The target was a heme-binding protein from Sphingomonas.

Target sequence: MPLPSCAGSRSKPKQGSIRYDRFGRHDVTLTLAEAQAMAAAVQDAATTRALQPLAIVVLDAGSHDLVVLRSERAGFYRVEIARAKATSCLGMGLDGAELADRAKAAPAFYAALAATMSGGMLPMPGGVLLRDATGMVVGAVGVSGDTGANDDLAIRDGLTAVRQTS

Starting minibinder sequence: SELKEKILNHPEFRNAPNYEKGKKALEEIFKDGDVSRDEFIQKLFEALEEFGEDVVESILVVYKSLS

Backbone model:
């Protein structure tokens, strides 16, 4: 599958209303509605799997919060952990499970990245990049509360559910 | 050390199913005495291979709640 163009003609704005927008223009964005659907699907999957209470964070491609969900029984720093998992995916361009494998092989490198990267580096399962139909990263979801493997399963189920209803 | 004790005695840590493995991870991190905040984070990442992500995450959750 060819990569989508970062500066392709598909991103060209309408002339009049978009001129001022070009300084901060984002050509591909995850909408709030899509982020809400993703978070809800992850929570539904967690309920179906009888997981421990979760925190779920959905970020846009600029690493800004779109949705923050916390089960009232989730530990209250689980949101910060979930966000850090999602931010780390965006910063490295990799899913959390892959980051975890790399960090096990090179712990000093990932500790140095954590000291360097704004927003922290948390190379753990439970973070997944969100991509549009062309494969372009449009955001990330992070989850904390159960095991990392189960957090990933809830995300995988949520992605399947969202894709089936789109 | 004071940080080690605070984590070990925190209710979320003490009551976690992985408490015994988490305790061993903390003992390894602090085996040479107190560590600075940067040293703690470095040692925690070094603990990933032996102790796993779930243990490291449990420690981080408690550590963050103490800050």
């Amino acid at each position: 599958m060819p990569l989508p163009s970062c500066a392709g003609s598909r991103s060209k704005p309408k002339q009049g209303s978009i001129r001022y927008d070009r300084f901060g223009r984002h050509d591909v964005t995850l909408t709030l509605a899509e982020a809400q659907a993703m978070a809800a699907a992850v929570q539904d999957a967690a309920t179906t799997r009888a997981l421990q209470p979760l925190a779920i964070v959905v970020l846009d491609a600029g690493s800004h919060d779109l949705v923050v969900l916390r089960s009232e029984r989730a530990g209250f720093y689980r949101v910060e952990i979930a966000r850090a998992k999602a931010t780390s995916c965006l910063g490295m361009g990799l899913d959390g499970a892959e980051l975890a494998d790399r960090a096990k092989a090179a712990p000093a490198f990932y500790a140095a990245l954590a000291a360097t990267m704004s927003g922290g580096m948390l190379p753990m399962p439970g973070g997944v990049l969100l991509r549009d139909a062309t494969g372009m990263v449009v955001g990330a979801v992070g989850v904390s509360g159960d095991t990392g493997a189960n957090d990933d399963l809830a995300i995988r189920d949520g992605l399947t559910a969202v894709r089936q209803t789109s | 050390s004071e940080l080690k004790e605070k984590i070990l005695n925190h209710p979320e840590f003490r009551n976690a199913p992985n408490y015994e493995k988490g305790k061993k991870a903390l003992e390894e991190i602090f085996k040479d005495g107190d560590v600075s905040r940067d040293e703690f984070i470095q040692k925690l990442f070094e603990a990933l291979e032996e102790f796993g992500e779930d243990v490291v995450e449990s420690i981080l959750v408690v550590y963050k709640s103490l800050s």

All structures were predicted, and each outcome came from comparing modelled interfaces, with nothing measured.

## Round 1

The binder with E53M+V61H was predicted to bind far less avidly than the starting design, the first reference. Binder Glu53 had formed a salt bridge with target Lys104 and touched Ala100 and Pro125, while Val61 had rested against target Arg78. The variant had no reliable placement, so neither change could be singled out.

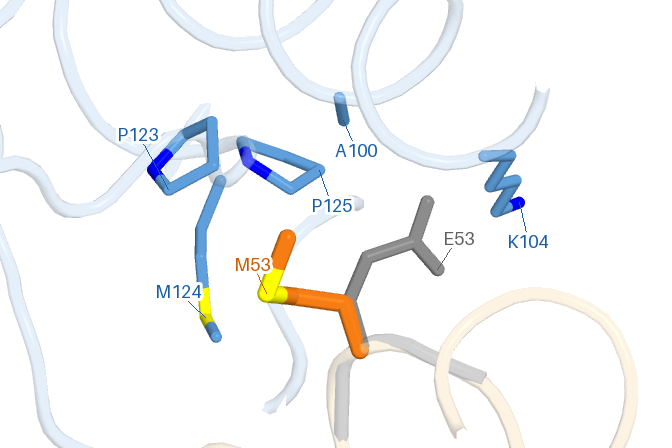
E53M laid onto the reference pose near Ala100, Lys104 and Pro125, with the old side chain gray, the new one orange and target residues blue. Each close-up shows one of several predicted models, with close polar atoms joined by dashes; the text counts only contacts that most of the models share.

## Round 2

With Q42I+K64E, the modelled grip was worse. Binder Gln42 had contacted target Ala111, and Lys64 had lain against target Tyr77. One change introduced a branched hydrocarbon and the other reversed a charge, but the binder's position became too uncertain to show which mattered.

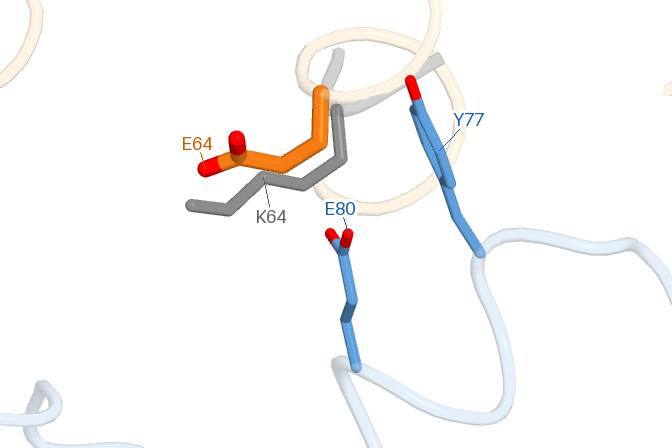
K64E laid onto the reference pose near target Tyr77 and Glu80.

## Round 3

F45S+V61I greatly diminished predicted binding. Phe45, in binder helix 4, had covered target Tyr110, Ala111, Ala114 and Pro123. No dependable pose emerged. Small, polar serine probably could not cover that nonpolar patch, although the larger residue at binder position 61, near target Arg78, may have contributed.

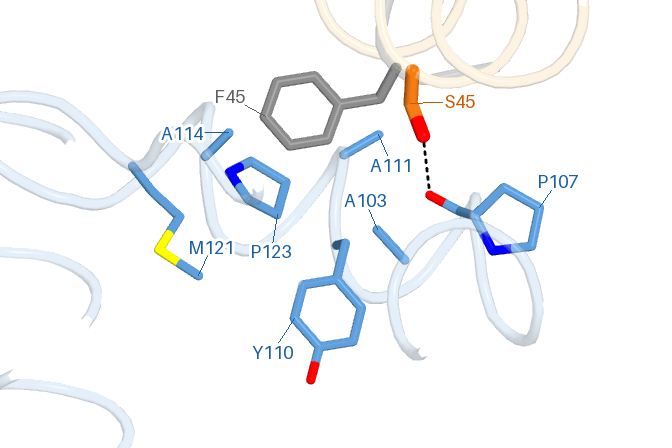
F45S among target Tyr110, Ala111, Ala114 and Pro123.

## Round 4

The binder with E46A+S65R was expected to bind less avidly than the reference. Binder Glu46 had leaned on target Pro107, and Ser65 on target Tyr77. Shortening the first could have cost packing, and enlarging the second could have caused crowding, but the modelled complex was too uncertain to tell.

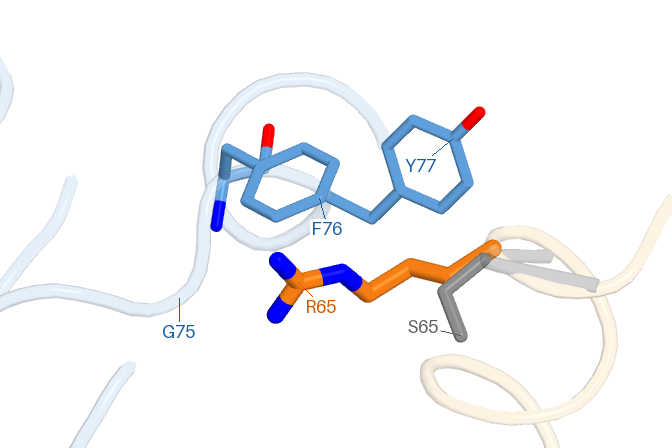
S65R laid onto the reference pose near target Gly75, Phe76 and Tyr77.

## Round 5

With E57A+K64R, the predicted grip was far worse, and the binder found no clear position. Glu57, in binder helix 5, had formed salt bridges with target Arg78 and Lys85, hydrogen-bonded to Ser144 and touched Ile81 and Met124, despite the like-charged Asp151 nearby. Alanine cannot make those polar bonds, so it seemed a likelier cause than the charge-preserving change at position 64.

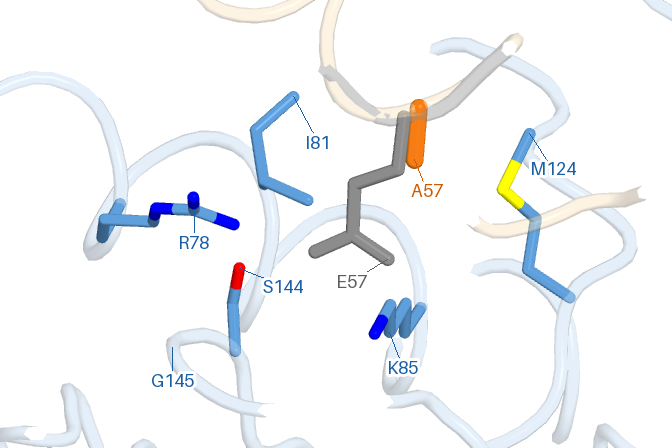
E57A laid onto the reference pose near target Arg78, Lys85 and Ser144.

## Round 6

K64V+L66I left computed binding essentially unaffected. Binder Val64 lay against target Tyr77 as lysine had, suggesting that this contact needed no charge. Neither leucine nor isoleucine at binder position 66 engaged the target steadily. The starting design remained the reference.

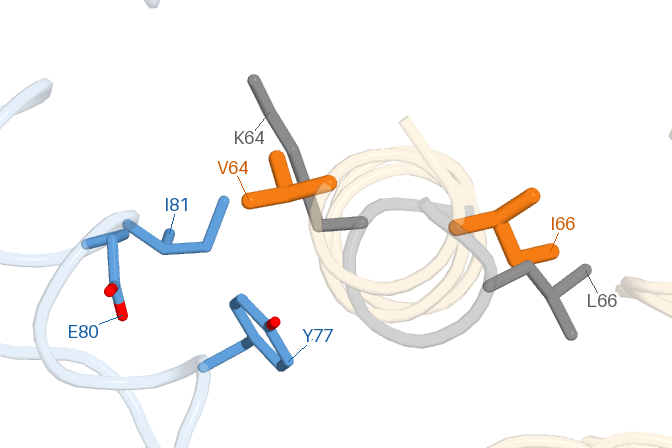
K64V+L66I with target Tyr77, Glu80 and Ile81.

## Round 7

The binder with E12W+E46S was predicted to bind less avidly than the reference. Glu12, in binder helix 2, had only grazed target Gly75, while Glu46 had contacted target Pro107. Without a trustworthy pose, the bulk of tryptophan could not be separated from the shortening at position 46.

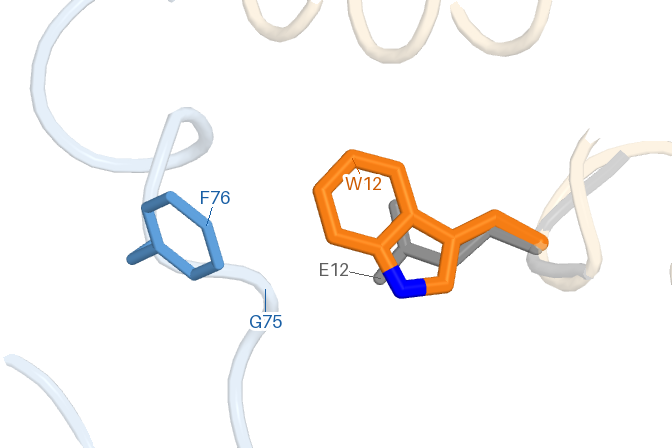
E12W laid onto the reference pose near target Gly75 and Phe76.

## Round 8

With D54Y+E57D, the modelled grip was much worse, and the placement was unreliable. Binder Asp54 had touched target Thr147 and hydrogen-bonded to the Gly148 backbone. Tyrosine may have fitted that loop poorly. Aspartate kept the charge at binder position 57, but may have been too short to reach target Lys85 and Ser144.

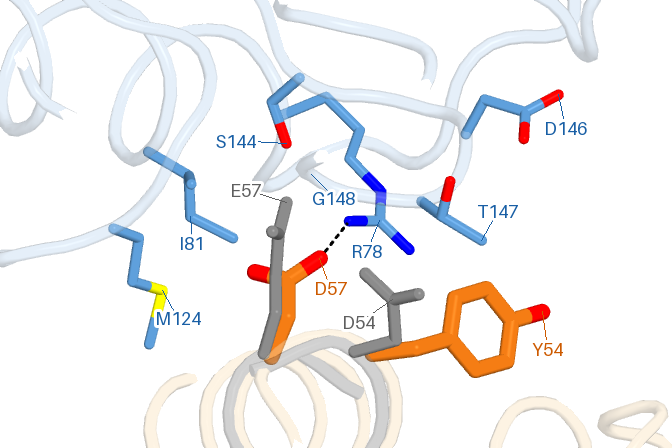
D54Y+E57D near target Arg78, Ser144, Thr147 and Gly148.

## Round 9

E12F+S58D greatly enhanced predicted binding. Where glutamate had scarcely reached Gly75, binder Phe12 lay across target Gly75, Phe76, Tyr77 and Arg78. Binder Asp58 formed a salt bridge with Arg78, whereas serine had made no lasting contact. New nonpolar packing and charge pairing plausibly both helped.

Binder His10 also gained target Phe76 and Tyr77, and Ile41 gained target Ala111. Binder Gln42, Glu46 and Val61 lost target Ala111, Pro107 and Arg78, respectively. Both changes entered the reference.

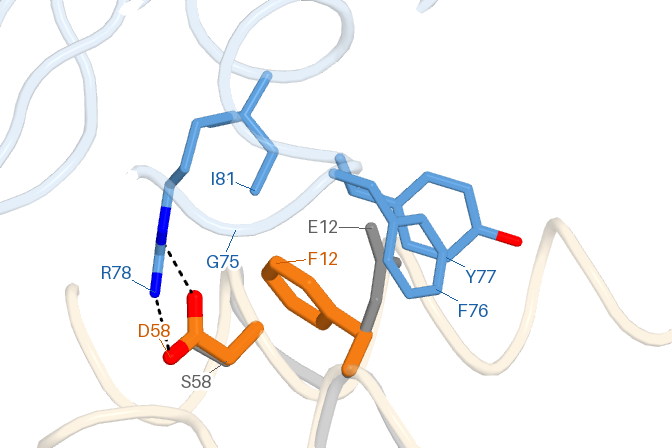
E12F+S58D near target Phe76, Tyr77 and Arg78, with the old binder laid onto the new pose.

## Round 10

The binder with E53S was expected to bind more avidly than the reference. Serine kept contact with target Met124 and Pro125, but gave up Ala100 and the salt bridge to Lys104. Elsewhere, binder Pro17 gained target Gln52, Phe45 gained Met124, and Glu46 regained Pro107. Binder Asp54 lost its bond to target Gly148, and Glu57 its bridge to Arg78. The smaller side chain may have let the binder settle more comfortably, outweighing those losses. E53S was carried forward.

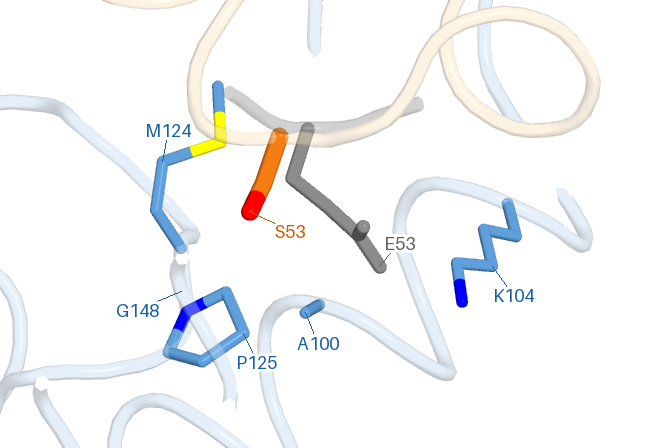
E53S near target Lys104, Met124 and Pro125.

## Round 11

With K64L, the computed grip was far worse. In this reference, binder Lys64 hydrogen-bonded to the backbone of target Ala114. Leucine has no side-chain donor and merely brushed target Gly119. Valine had been tolerated in round 6, when position 64 lay against Tyr77, so the need for lysine apparently depended on the pose.

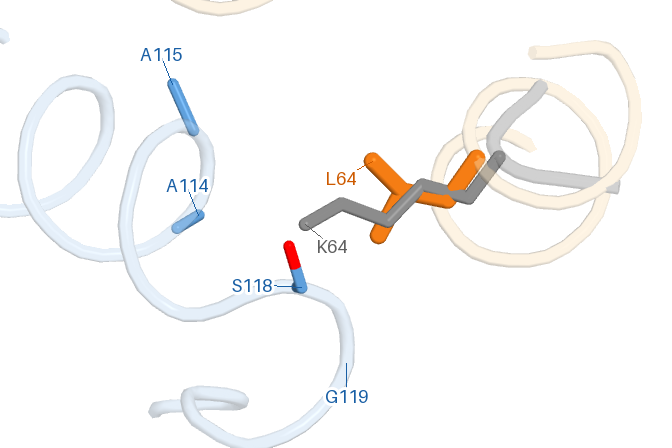
K64L near target Ala114 and Gly119.

## Round 12

D54E left predicted binding about the same. The longer acid kept contact with target Thr147 and restored the hydrogen bond to the Gly148 backbone. Meanwhile, binder Phe12 lost a contact it had with target Ile81, perhaps offsetting that gain. The change was not kept.

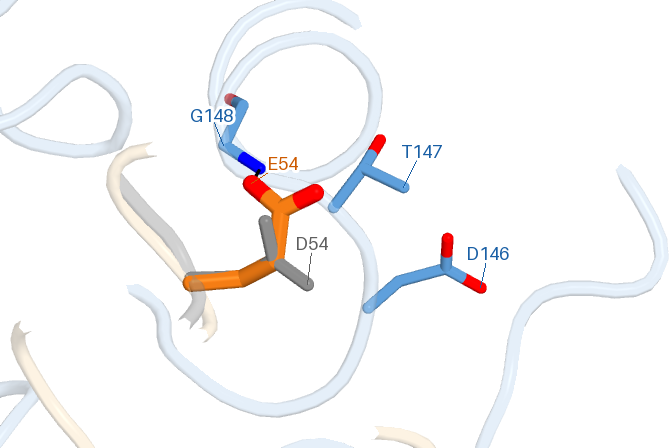
D54E beside target Asp146, Thr147 and Gly148.

## Round 13

The binder with F12Y was predicted to bind far less avidly than the reference. Tyrosine still covered target Gly75, Phe76 and Tyr77, and hydrogen-bonded to Arg78, but no longer touched Ile81. Binder Glu57 regained its bridge to Arg78, while Pro17 lost target Gln52. The hydroxyl may have been costly to bury or may have shifted the ring, though the contacts did not explain so large a drop.

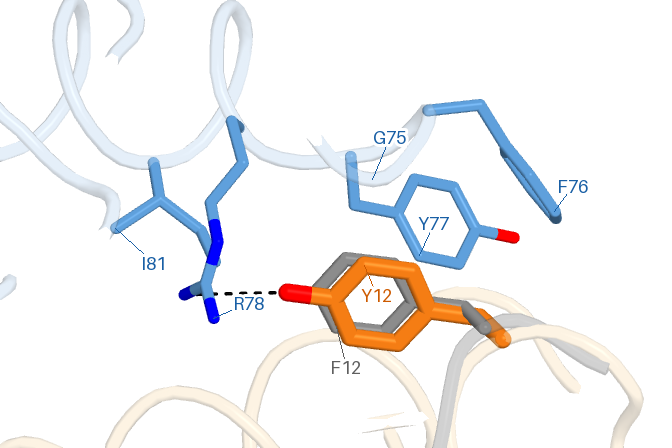
F12Y among target Phe76, Tyr77, Arg78 and Ile81.

## Round 14

With P17G+L48F, the modelled grip was much worse. Glycine in the binder loop lost proline's contact with target Gln52. Binder Leu48 had fitted against target Ala103, Lys104 and Met124, whereas phenylalanine touched Ala100 and Met124.

Binder Phe45 and Ser53 both lost Met124, and Phe12 lost Ile81. New contacts from binder Gln42 to target Pro107 and from Glu57 to Arg78 did not compensate. The larger ring may have disturbed the packing around Met124, and glycine may have loosened the loop.

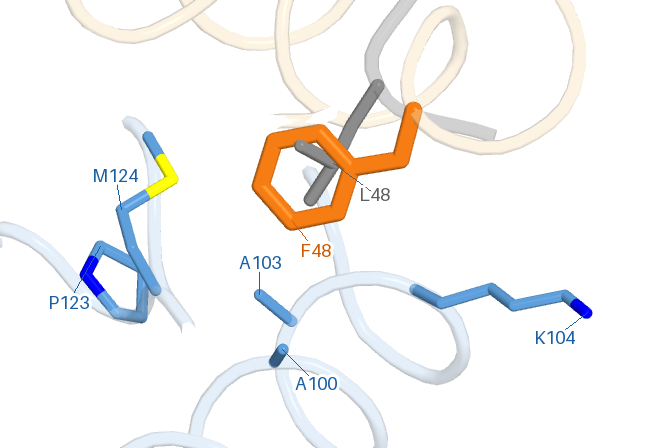
L48F near target Ala100, Ala103, Lys104 and Met124.

## Round 15

A47L+D54E enhanced predicted binding. Binder Glu54 again touched target Thr147 and bonded to the Gly148 backbone, while position 47 made no steady target contact as either alanine or leucine. Since D54E alone had been neutral, the gain seemed to require Leu47, alone or in combination. It may have steadied helix 4, but the contacts offered no explanation. Both changes entered the reference.

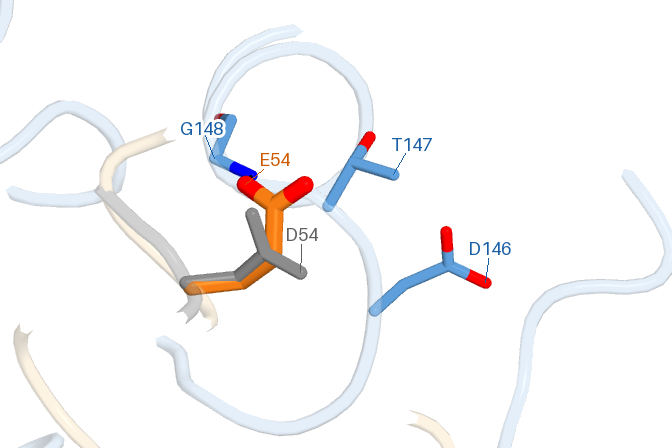
D54E with target Thr147 and Gly148.

## Round 16

The binder with P17K was expected to bind less avidly than the reference. Lysine still touched target Gln52, and binder Leu60 gained target Leu122, so the contacts did not account for the decline. Proline's rigidity may have helped shape the loop, which would also fit the glycine variant of round 14. The change was dropped.

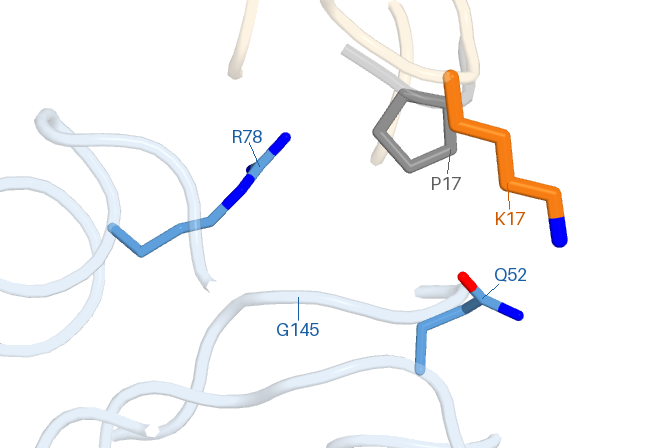
P17K near target Gln52, Arg78 and Gly145.

## The resulting design

The best design came from round 15 and carried E12F+A47L+E53S+D54E+S58D. It had a confidently modelled interface and was predicted to bind far better than the start.

Final sequence: SELKEKILNHPFFRNAPNYEKGKKALEEIFKDGDVSRDEFIQKLFELLEEFGSEVVEDILVVYKSLS

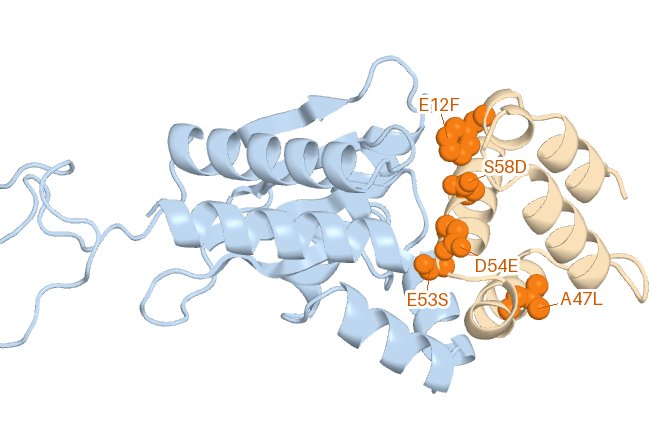
The whole final complex, with the target pale blue, the binder pale orange and side chains that differ from the start as orange spheres.

## What the target wants

The predictions favored nonpolar cover on two target surfaces. Binder Phe12 covered the stretch from Gly75 to Arg78, with His10, Val61 and Ser65 also meeting Tyr77. Binder Phe45 covered Pro107, Tyr110, Ala111, Ala114 and Pro123, flanked by Ile41, and shared Met124 with Leu48, Val56 and a small serine at position 53.

Between these surfaces, the models favored binder acids: Glu57 for target Lys85 and Ser144, Asp58 for Arg78, and Glu54 for the Gly148 backbone, preferred only alongside Leu47. They also favored binder Lys64 as a donor to the Ala114 backbone, and Pro17 in the loop facing target Gln52.

The clearest things to avoid were tyrosine at binder position 12, leucine at 64 and lysine at 17. Shrinking Phe45 or Glu57, or placing an aromatic ring at 48 or 54, also looked unfavorable, though only in paired changes. An added hydrogen bond did not guarantee stronger predicted binding, and one salt bridge proved dispensable, so each contact had to be judged with the packing around it.